Design review of an antibody Fv against a nuclear transport factor 2 family protein

The surface covered by this antibody centred on a short loop and its two flanking strands, together with the end of a neighbouring helix. The target was a bacterial protein of the nuclear transport factor 2 family, and this patch offered exposed backbone, several glutamates, and nonpolar valine and proline side chains.

Target sequence: MGRRPDPRARDHVRVTAAGRWAKAYERAWRAGDGEAAAALYAEDCVFRSHPFRELEDARAYMRRVVPEAEAPEVWFGEPVEEGDVAAVEYWALLVEPNGTESTIAGLHRIRFGPDGLVAEARDYWHLEPGHRRPPPEWGR

Starting Fv: VH: QVQLVQSGAEVKKPGASVKVSCKAFGYTFTTGAIHWVRQAPGQGLEWVGWIYIRSGITRYAQKFQGRVTMTRDTSISTAYMELSRLRSDDTAVYYCARVENYDIGGLGSWGQGTMVTVSS VL: DIQMTQSPSSVSASVGDRVTIACQASQYVDDYLNWYQQRPGKAPQLLIYKASNLHSGVPSRFSGSGSGTDFTLTINSLQPEDFATYYCQQDFSFPLTFGGGTKLEIK

A model of the two together, with the target as the first chain:
């Protein structure tokens, strides 16, 4: 599939499930909207919020965590995709429920179902105290 | 040495508003949040909310939503809590407090408290 | 909201005794549990953060333990200055909530 030589306003180089997920999640995260984030995941999603955790209810997880940590600044990397599977890097400066500053940098590994919802996800992340911005070339 | 110094005691009528100040010394005021915690006479501690100083984002306990406003003035390192439509059960000592650094998590620095009395 | 239940509500003890205070969260809070000491007429002071870490300047006779929903503050060999009210507090989830307090009185 070749790149289209084309004009501007209607350009869709690619619109993918991962791209839609990343934009919707960013919007939900910035708004503290746990319901909007939860709605991106299938009810029976196979989910782990960290590699050392047991299987979790993804929708319940999102309803709890998205409203609790304000994310004044968020960056999503370009998705890496193959078929219905994607990996998306993220970086966020957070305000924790107790008002302290933290930085999370991670990767959401996602499999999409035929309905476009997240059917399986694993989240890999590192959390540090304080705010640290991503390196200039991060996410490319 | 970190110090939080609060404004003096207030006596108010029901229906009035009160604004308590909390001036910070000895640390970079824009790092983190100022919390407000109250304690009615003879009672336990109750979290009112916090303001994250850098951005001004606030979080309030549900029972105060719509009646409390937390603000700050970074030019004088001062946080404020204003409580409106006061009633007698708002009578309490109001404390400001902060987490001392990123790793601690608990409220390590406290103001001296401001008594607010609401009576007819 | 996550409710924090302390027990006992009061305890009488003598200098030199060992005292244990319990705190139970109504929901999982990991290790995001703090303990405070409040002497009469004074602001609270942080004793323990993250369930088991002593705040700067706190004597080693104080210790904390637990995770999830069940937490304990232990004071070994009580001293006269330890007679105060103790509060637990979770900071895992909004809104932040305190226990009802445990008053430690001299016998």
């Amino acid at each position: 599939m070749g790149r289209r030589p084309d004009p501007r306003a209607r350009d869709h180089v690619r619109v993918t499930a991962a791209g839609r997920w990343a934009k919707a999640y960013e919007r939900a995260w910035r708004a503290g909207d746990g319901e909007a984030a939860a709605a991106l995941y299938a009810e029976d999603c196979v989910f782990r919020s960290h590699p050392f955790r047991e299987l979790e209810d993804a929708r319940a997880y999102m309803r709890r965590v998205v409203p609790e940590a304000e994310a004044p600044e968020v960056w999503f990397g370009e998705p890496v995709e193959e078929g219905d599977v994607a990996a998306v890097e993220y970086w966020a400066l957070l305000v924790e429920p107790n008002g302290t500053e933290s930085t999370i940098a991670g990767l959401h590994r996602i499999r999409f179902g035929p309905d476009g919802l997240v059917a399986e996800a694993r989240d890999y992340w590192h959390l540090e105290p304080g705010h640290r911005r991503p390196p200039p070339e991060w996410g490319r | 040495q970190v110090q939080l110094v609060q404004s003096g005691a207030e006596v108010k009528k029901p229906g009035a508003s009160v604004k308590v100040s909390c001036k910070a010394f000895g640390y970079t005021f824009t790092t983190g949040a100022i919390h407000w915690v109250r304690q009615a006479p003879g009672q336990g501690l109750e979290w009112v909310g916090w303001i994250y100083i850098r951005s001004g984002i606030t979080r309030y306990a549900q029972k105060f939503q719509g009646r409390v406003t937390m603000t700050r003035d970074t030019s004088i390192s001062t946080a404020y809590m204003e409580l409106s439509r006061l009633r007698s059960d708002d009578t309490a000592v109001y404390y400001c407090a902060r987490v001392e650094n990123y790793d601690i998590g608990g409220l390590g620095s406290w103001g001296q408290g401001t008594m607010v009395t609401v009576s007819s | 909201d996550i409710q924090m239940t302390q027990s006992p509500s009061s305890v009488s003890a003598s200098v030199g005794d060992r005292v244990t205070i319990a705190c139970q969260a109504s929901q999982y809070v990991d290790d995001y549990l703090n303990w405070y000491q409040q002497r009469p007429g004074k602001a609270p002071q942080l004793l323990i953060y993250k369930a088991s870490n002593l705040h700067s300047g706190v004597p080693s006779r104080f210790s904390g333990s637990g995770s999830g929903t069940d937490f304990t503050l232990t004071i070994n060999s009580l001293q006269p200055e330890d007679f105060a009210t103790y509060y637990c507090q979770q900071d895992f989830s909004f809104p932040l909530t305190f226990g009802g307090g445990t008053k430690l009185e001299i016998k």

Residues are numbered sequentially along each chain, not by an antibody scheme. All structures and effects on binding came from a prediction model, so they are plausible estimates rather than measurements.

The heavy chain supplied most of the starting interface, gathering around target V95 to E101, while light-chain CDR-L3 reached target N98 and E68. Each variant was made from the baseline, meaning the best design up to that point, and compared with it.

1. Heavy-chain N101→S changed a CDR-H3 asparagine that had no steady contact with the target. Relative to the starting baseline, predicted affinity was raised, and the mutation was kept. The serine only grazed target T100, and light-chain L96 stopped resting against target N98. These contacts did not explain the gain, though a smaller side chain may have suited the conformation of CDR-H3.

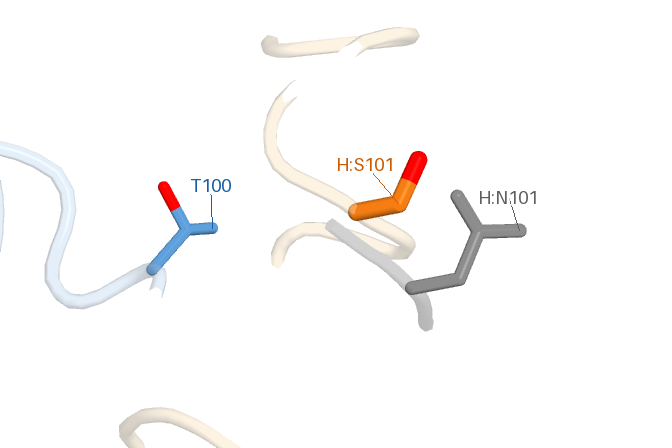
Heavy-chain N101→S beside target T100, with the old side chain in gray, the new one in orange and the target in blue. Each close-up shows one of several predicted models, with close polar atoms joined by dashes; the text follows the consensus of the predictions, so the two can differ.

2. Heavy-chain W50→V replaced a CDR-H2 tryptophan that lay against target V95 and G99 and hydrogen-bonded to the backbone of P97. Given this mutation, the model expected greatly diminished binding, and the baseline stood. The variant could not be placed reliably on the target. Valine has neither the broad face of an indole nor its NH donor, so it probably left the target loop unsupported.

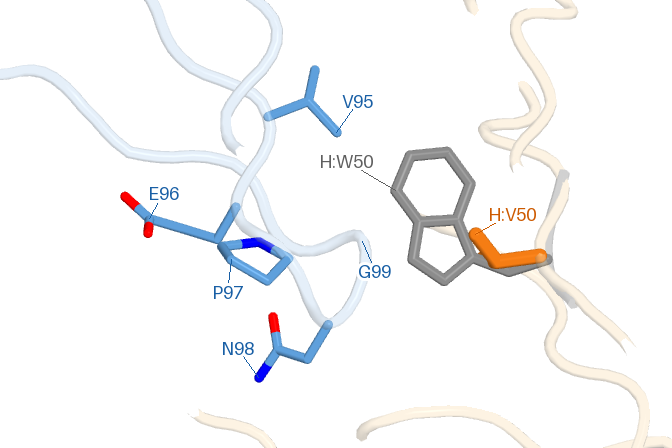
Heavy-chain W50→V, laid onto the earlier design's pose, with target V95 through G99.

3. Heavy-chain R59→L exchanged a CDR-H2 arginine that formed a salt bridge with target E70. Once leucine was introduced, the Fv became a much weaker binder in the prediction, and the mutation was dropped. Leucine made only glancing contact with target E70, and the pose shifted. A long, positively charged side chain seemed to help hold the antibody at this acidic edge of the site.

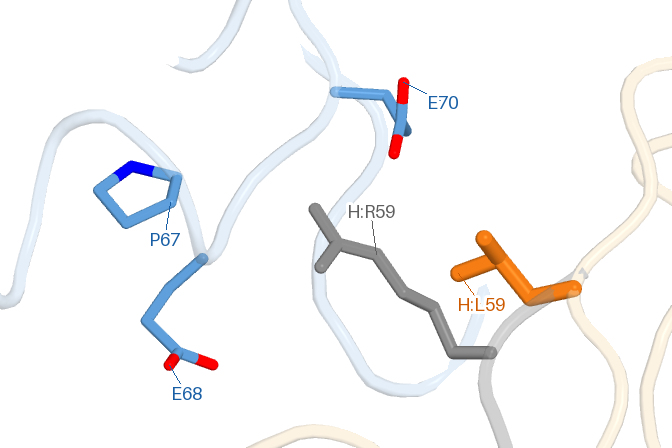
Heavy-chain R59→L with target P67, E68 and E70.

4. Heavy-chain T30→N altered a CDR-H1 threonine that just brushed target E101. Predicted affinity was neither appreciably raised nor lowered, so the baseline retained threonine. The asparagine had no steady target contact. Heavy-chain T31 gained a hydrogen bond to target E101 and light-chain L96 again met target N98, while heavy-chain Y102 lost its packing against target P129. The position appeared peripheral, and these neighbouring changes may have offset one another.

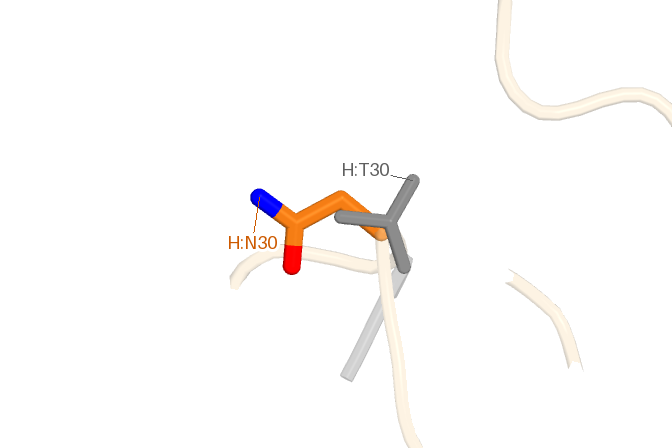
Heavy-chain T30→N, with the old binder laid onto the new pose and no target residue close enough to be drawn.

5. Heavy-chain Y52→R replaced a CDR-H2 tyrosine that rested against target V95 and E101 and hydrogen-bonded to the latter. The model expected diminished binding, and the variant was set aside. Arginine lay against target V95 and G99 and formed a salt bridge with E101. Light-chain D30 gained a salt bridge with target R53, light-chain L96 picked up target P97 and N98, and light-chain D91 lost its packing against target N98. The added charge pairs apparently did not make up for the fit of the rigid tyrosine ring.

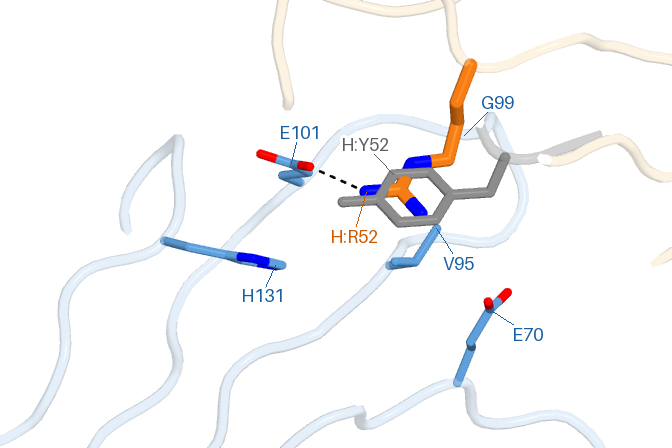
Heavy-chain Y52→R among target E70, V95, G99, E101 and H131.

6. Heavy-chain H35→S changed a CDR-H1 histidine that sat against target N98 and hydrogen-bonded to its backbone. With serine in place, the Fv was predicted to be a far weaker binder, and histidine stayed. No dependable bound arrangement emerged. Serine can form hydrogen bonds, but it was probably too short to reach the target backbone or fill the space left by the ring.

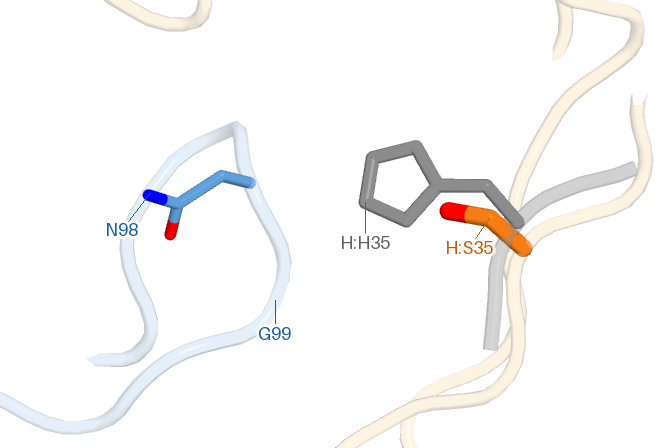
Heavy-chain H35→S with target N98 and G99.

7. Light-chain S93→D altered a CDR-L3 serine that lightly touched target E68. Relative to the baseline, computed affinity was lowered, and the mutation was not kept. The aspartate placed a negative charge close to that glutamate. Repulsion was the likely cost, and it seemed to outweigh new packing of heavy-chain R59 against target E70 and of light-chain L96 against target P97.

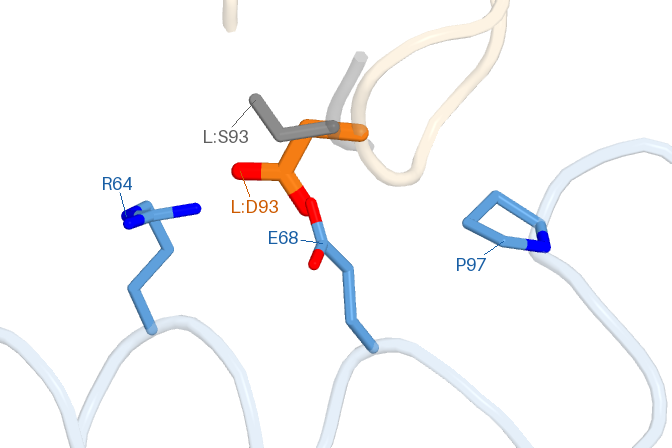
Light-chain S93→D with target R64, E68 and P97.

8. Heavy-chain G105→S added a side chain at a CDR-H3 glycine that, in the baseline, only skimmed target N98. Given this mutation, the model expected improved binding, and the variant became the baseline. The serine made a hydrogen bond to target N98 through its backbone, and heavy-chain Y102 gained packing against target T100. Glycine had made such a bond in the starting design, so serine may have helped by steadying a conformation that the more flexible residue held only loosely.

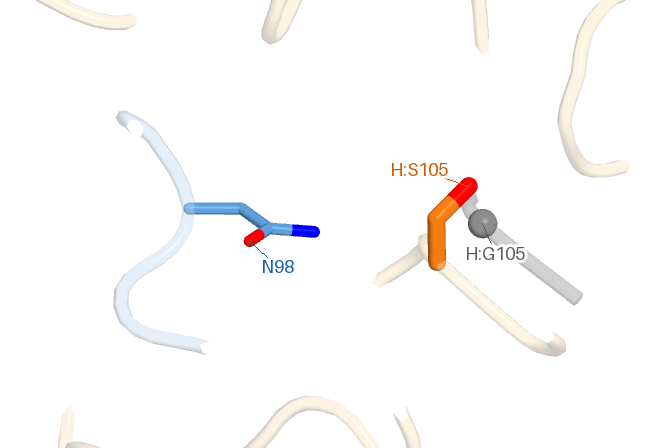
Heavy-chain G105→S beside target N98.

9. Heavy-chain A33→G removed the methyl group of a CDR-H1 alanine that nestled against target G99 and shared a backbone-to-backbone hydrogen bond with it. Once glycine was introduced, the modelled Fv became a much weaker binder, and alanine was retained. The prediction did not settle on a reliable pose. The methyl group plausibly both filled the space beside the target glycine and restrained the antibody backbone for hydrogen bonding.

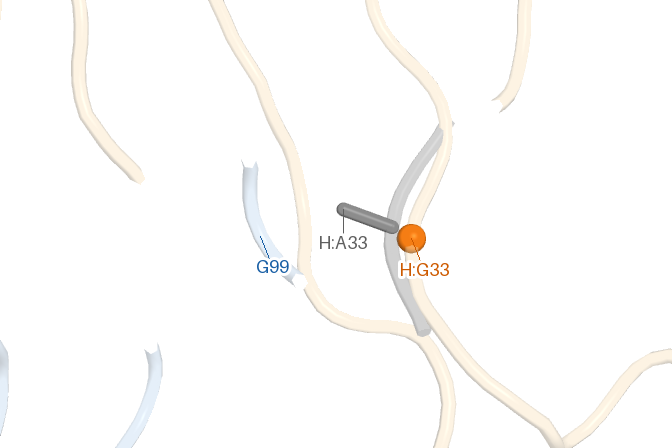
Heavy-chain A33→G, laid onto the earlier design's pose, with target G99.

10. Heavy-chain Y52→L put an aliphatic side chain in place of the tyrosine that contacted target V95 and hydrogen-bonded to E101. Predicted affinity was lowered, leaving the baseline unchanged. Leucine still lay against both target residues but could not supply the hydrogen bond. Heavy-chain A33 and R59 also lost their bonds to the backbone of target G99 and P67, respectively, and heavy-chain I57 came away from target E70. Together with the arginine variant, this suggested that the site favored a ring and a hydroxyl in combination.

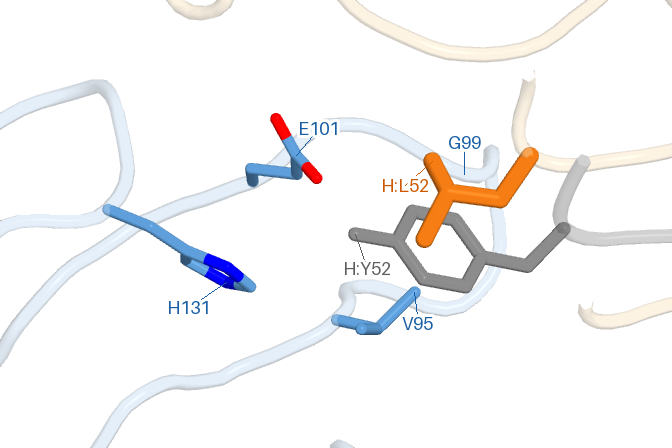
Heavy-chain Y52→L with target V95, G99, E101 and H131.

11. Heavy-chain S55→T changed a CDR-H2 serine with no consistent target contact. The model expected improved binding, and the mutation was carried forward. Threonine made no consistent contact either, so the interface offered no explanation. Its branched side chain might have stabilized the loop carrying heavy-chain Y52 and R54.

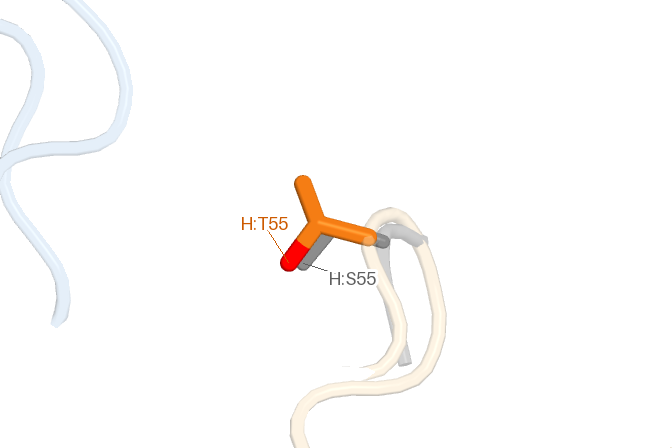
Heavy-chain S55→T, with no target residue near enough to be drawn.

12. Heavy-chain W50→Y substituted another aromatic residue for the tryptophan that covered target V95 and G99 and bonded to the backbone of P97. With tyrosine introduced, the Fv became a far weaker binder in the model, and tryptophan stayed. Tyrosine hydrogen-bonded to the backbone of target E96 and P97 and lay against N98 and G99, but no longer covered V95. Heavy-chain A33 and R59 lost their bonds to target G99 and P67, and heavy-chain Y102 lost its packing against target T100. As with valine, the likely deficit was the particular size and shape of the indole.

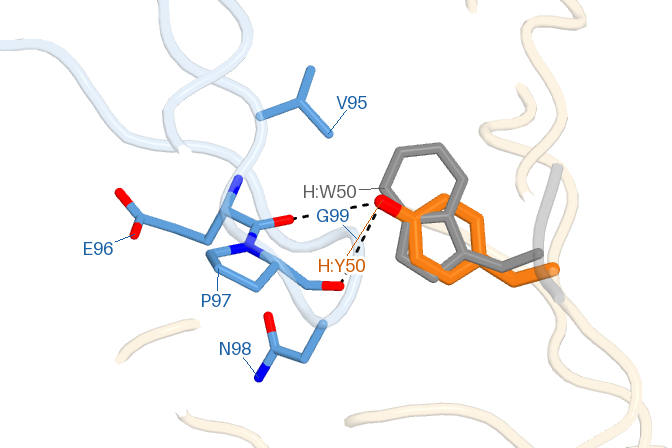
Heavy-chain W50→Y alongside target V95 through G99.

13. Heavy-chain S105→Q lengthened the CDR-H3 residue whose backbone hydrogen-bonded to target N98. Relative to the baseline, predicted affinity was sharply lowered, and serine was kept. Glutamine only grazed target N98, and the bond was gone. Although polar, the longer side chain probably could not be accommodated without displacing the backbone.

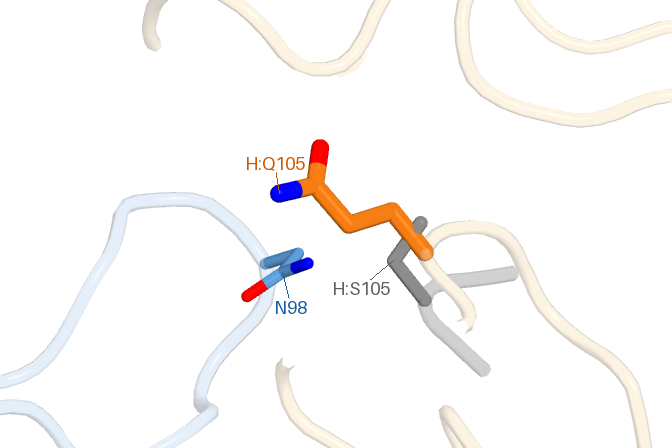
Heavy-chain S105→Q with target N98.

14. Heavy-chain S105→L replaced the same serine, bonded through its backbone to target N98, with a hydrophobic residue. Given this mutation, the model expected greatly diminished binding, and the baseline stood. Leucine lost the bond and scarcely met target N98. Heavy-chain Y102 came away from target E96, T100 and S102, although heavy-chain R59 gained packing against target E70. Since glutamine and leucine fared alike, bulk seemed a likelier cause than polarity.

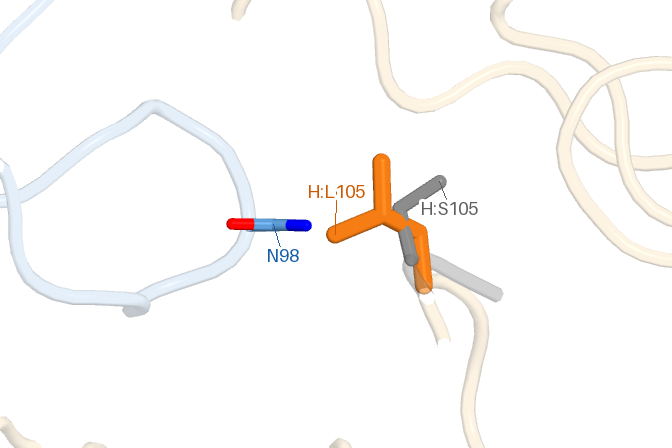
Heavy-chain S105→L with target N98.

The best design overall was variant 11, which combined heavy-chain N101→S, G105→S and S55→T. It was predicted to bind far better than the starting Fv, and its interface was modelled with confidence.

Final Fv: VH: QVQLVQSGAEVKKPGASVKVSCKAFGYTFTTGAIHWVRQAPGQGLEWVGWIYIRTGITRYAQKFQGRVTMTRDTSISTAYMELSRLRSDDTAVYYCARVESYDISGLGSWGQGTMVTVSS VL: DIQMTQSPSSVSASVGDRVTIACQASQYVDDYLNWYQQRPGKAPQLLIYKASNLHSGVPSRFSGSGSGTDFTLTINSLQPEDFATYYCQQDFSFPLTFGGGTKLEIK

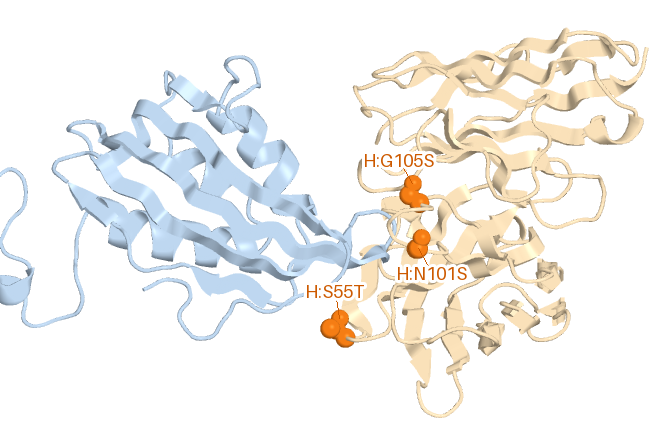
The whole final complex, with the target in pale blue, the binder in pale orange and the side chains that differ from the start as orange spheres.

The predictions favored a close fit around target V95 to E101, with hydrogen bonds to the exposed backbone of the loop. That fit rested on a methyl group at heavy-chain A33, an imidazole at H35, an indole at W50 and a phenol at Y52. Heavy-chain position 105 did best with serine, which was small yet less flexible than glycine. At the acidic edge, the predictions favored positively charged heavy-chain R59 opposite target E70 and neutral light-chain S93 beside target E68. Heavy-chain S101 and T55 helped with little or no direct contact.

The final interface also paired heavy-chain R54 with target E101, spread heavy-chain Y102 across the target strands, and set light-chain F94 against target E68 and P97, though none of these three antibody positions was varied. The changes to avoid, according to the predictions, were shrinking the residues that cradled the target loop, replacing the heavy-chain Y52 ring, adding bulk beyond serine at heavy-chain position 105, removing the positive charge near target E70, and placing a negative one near target E68.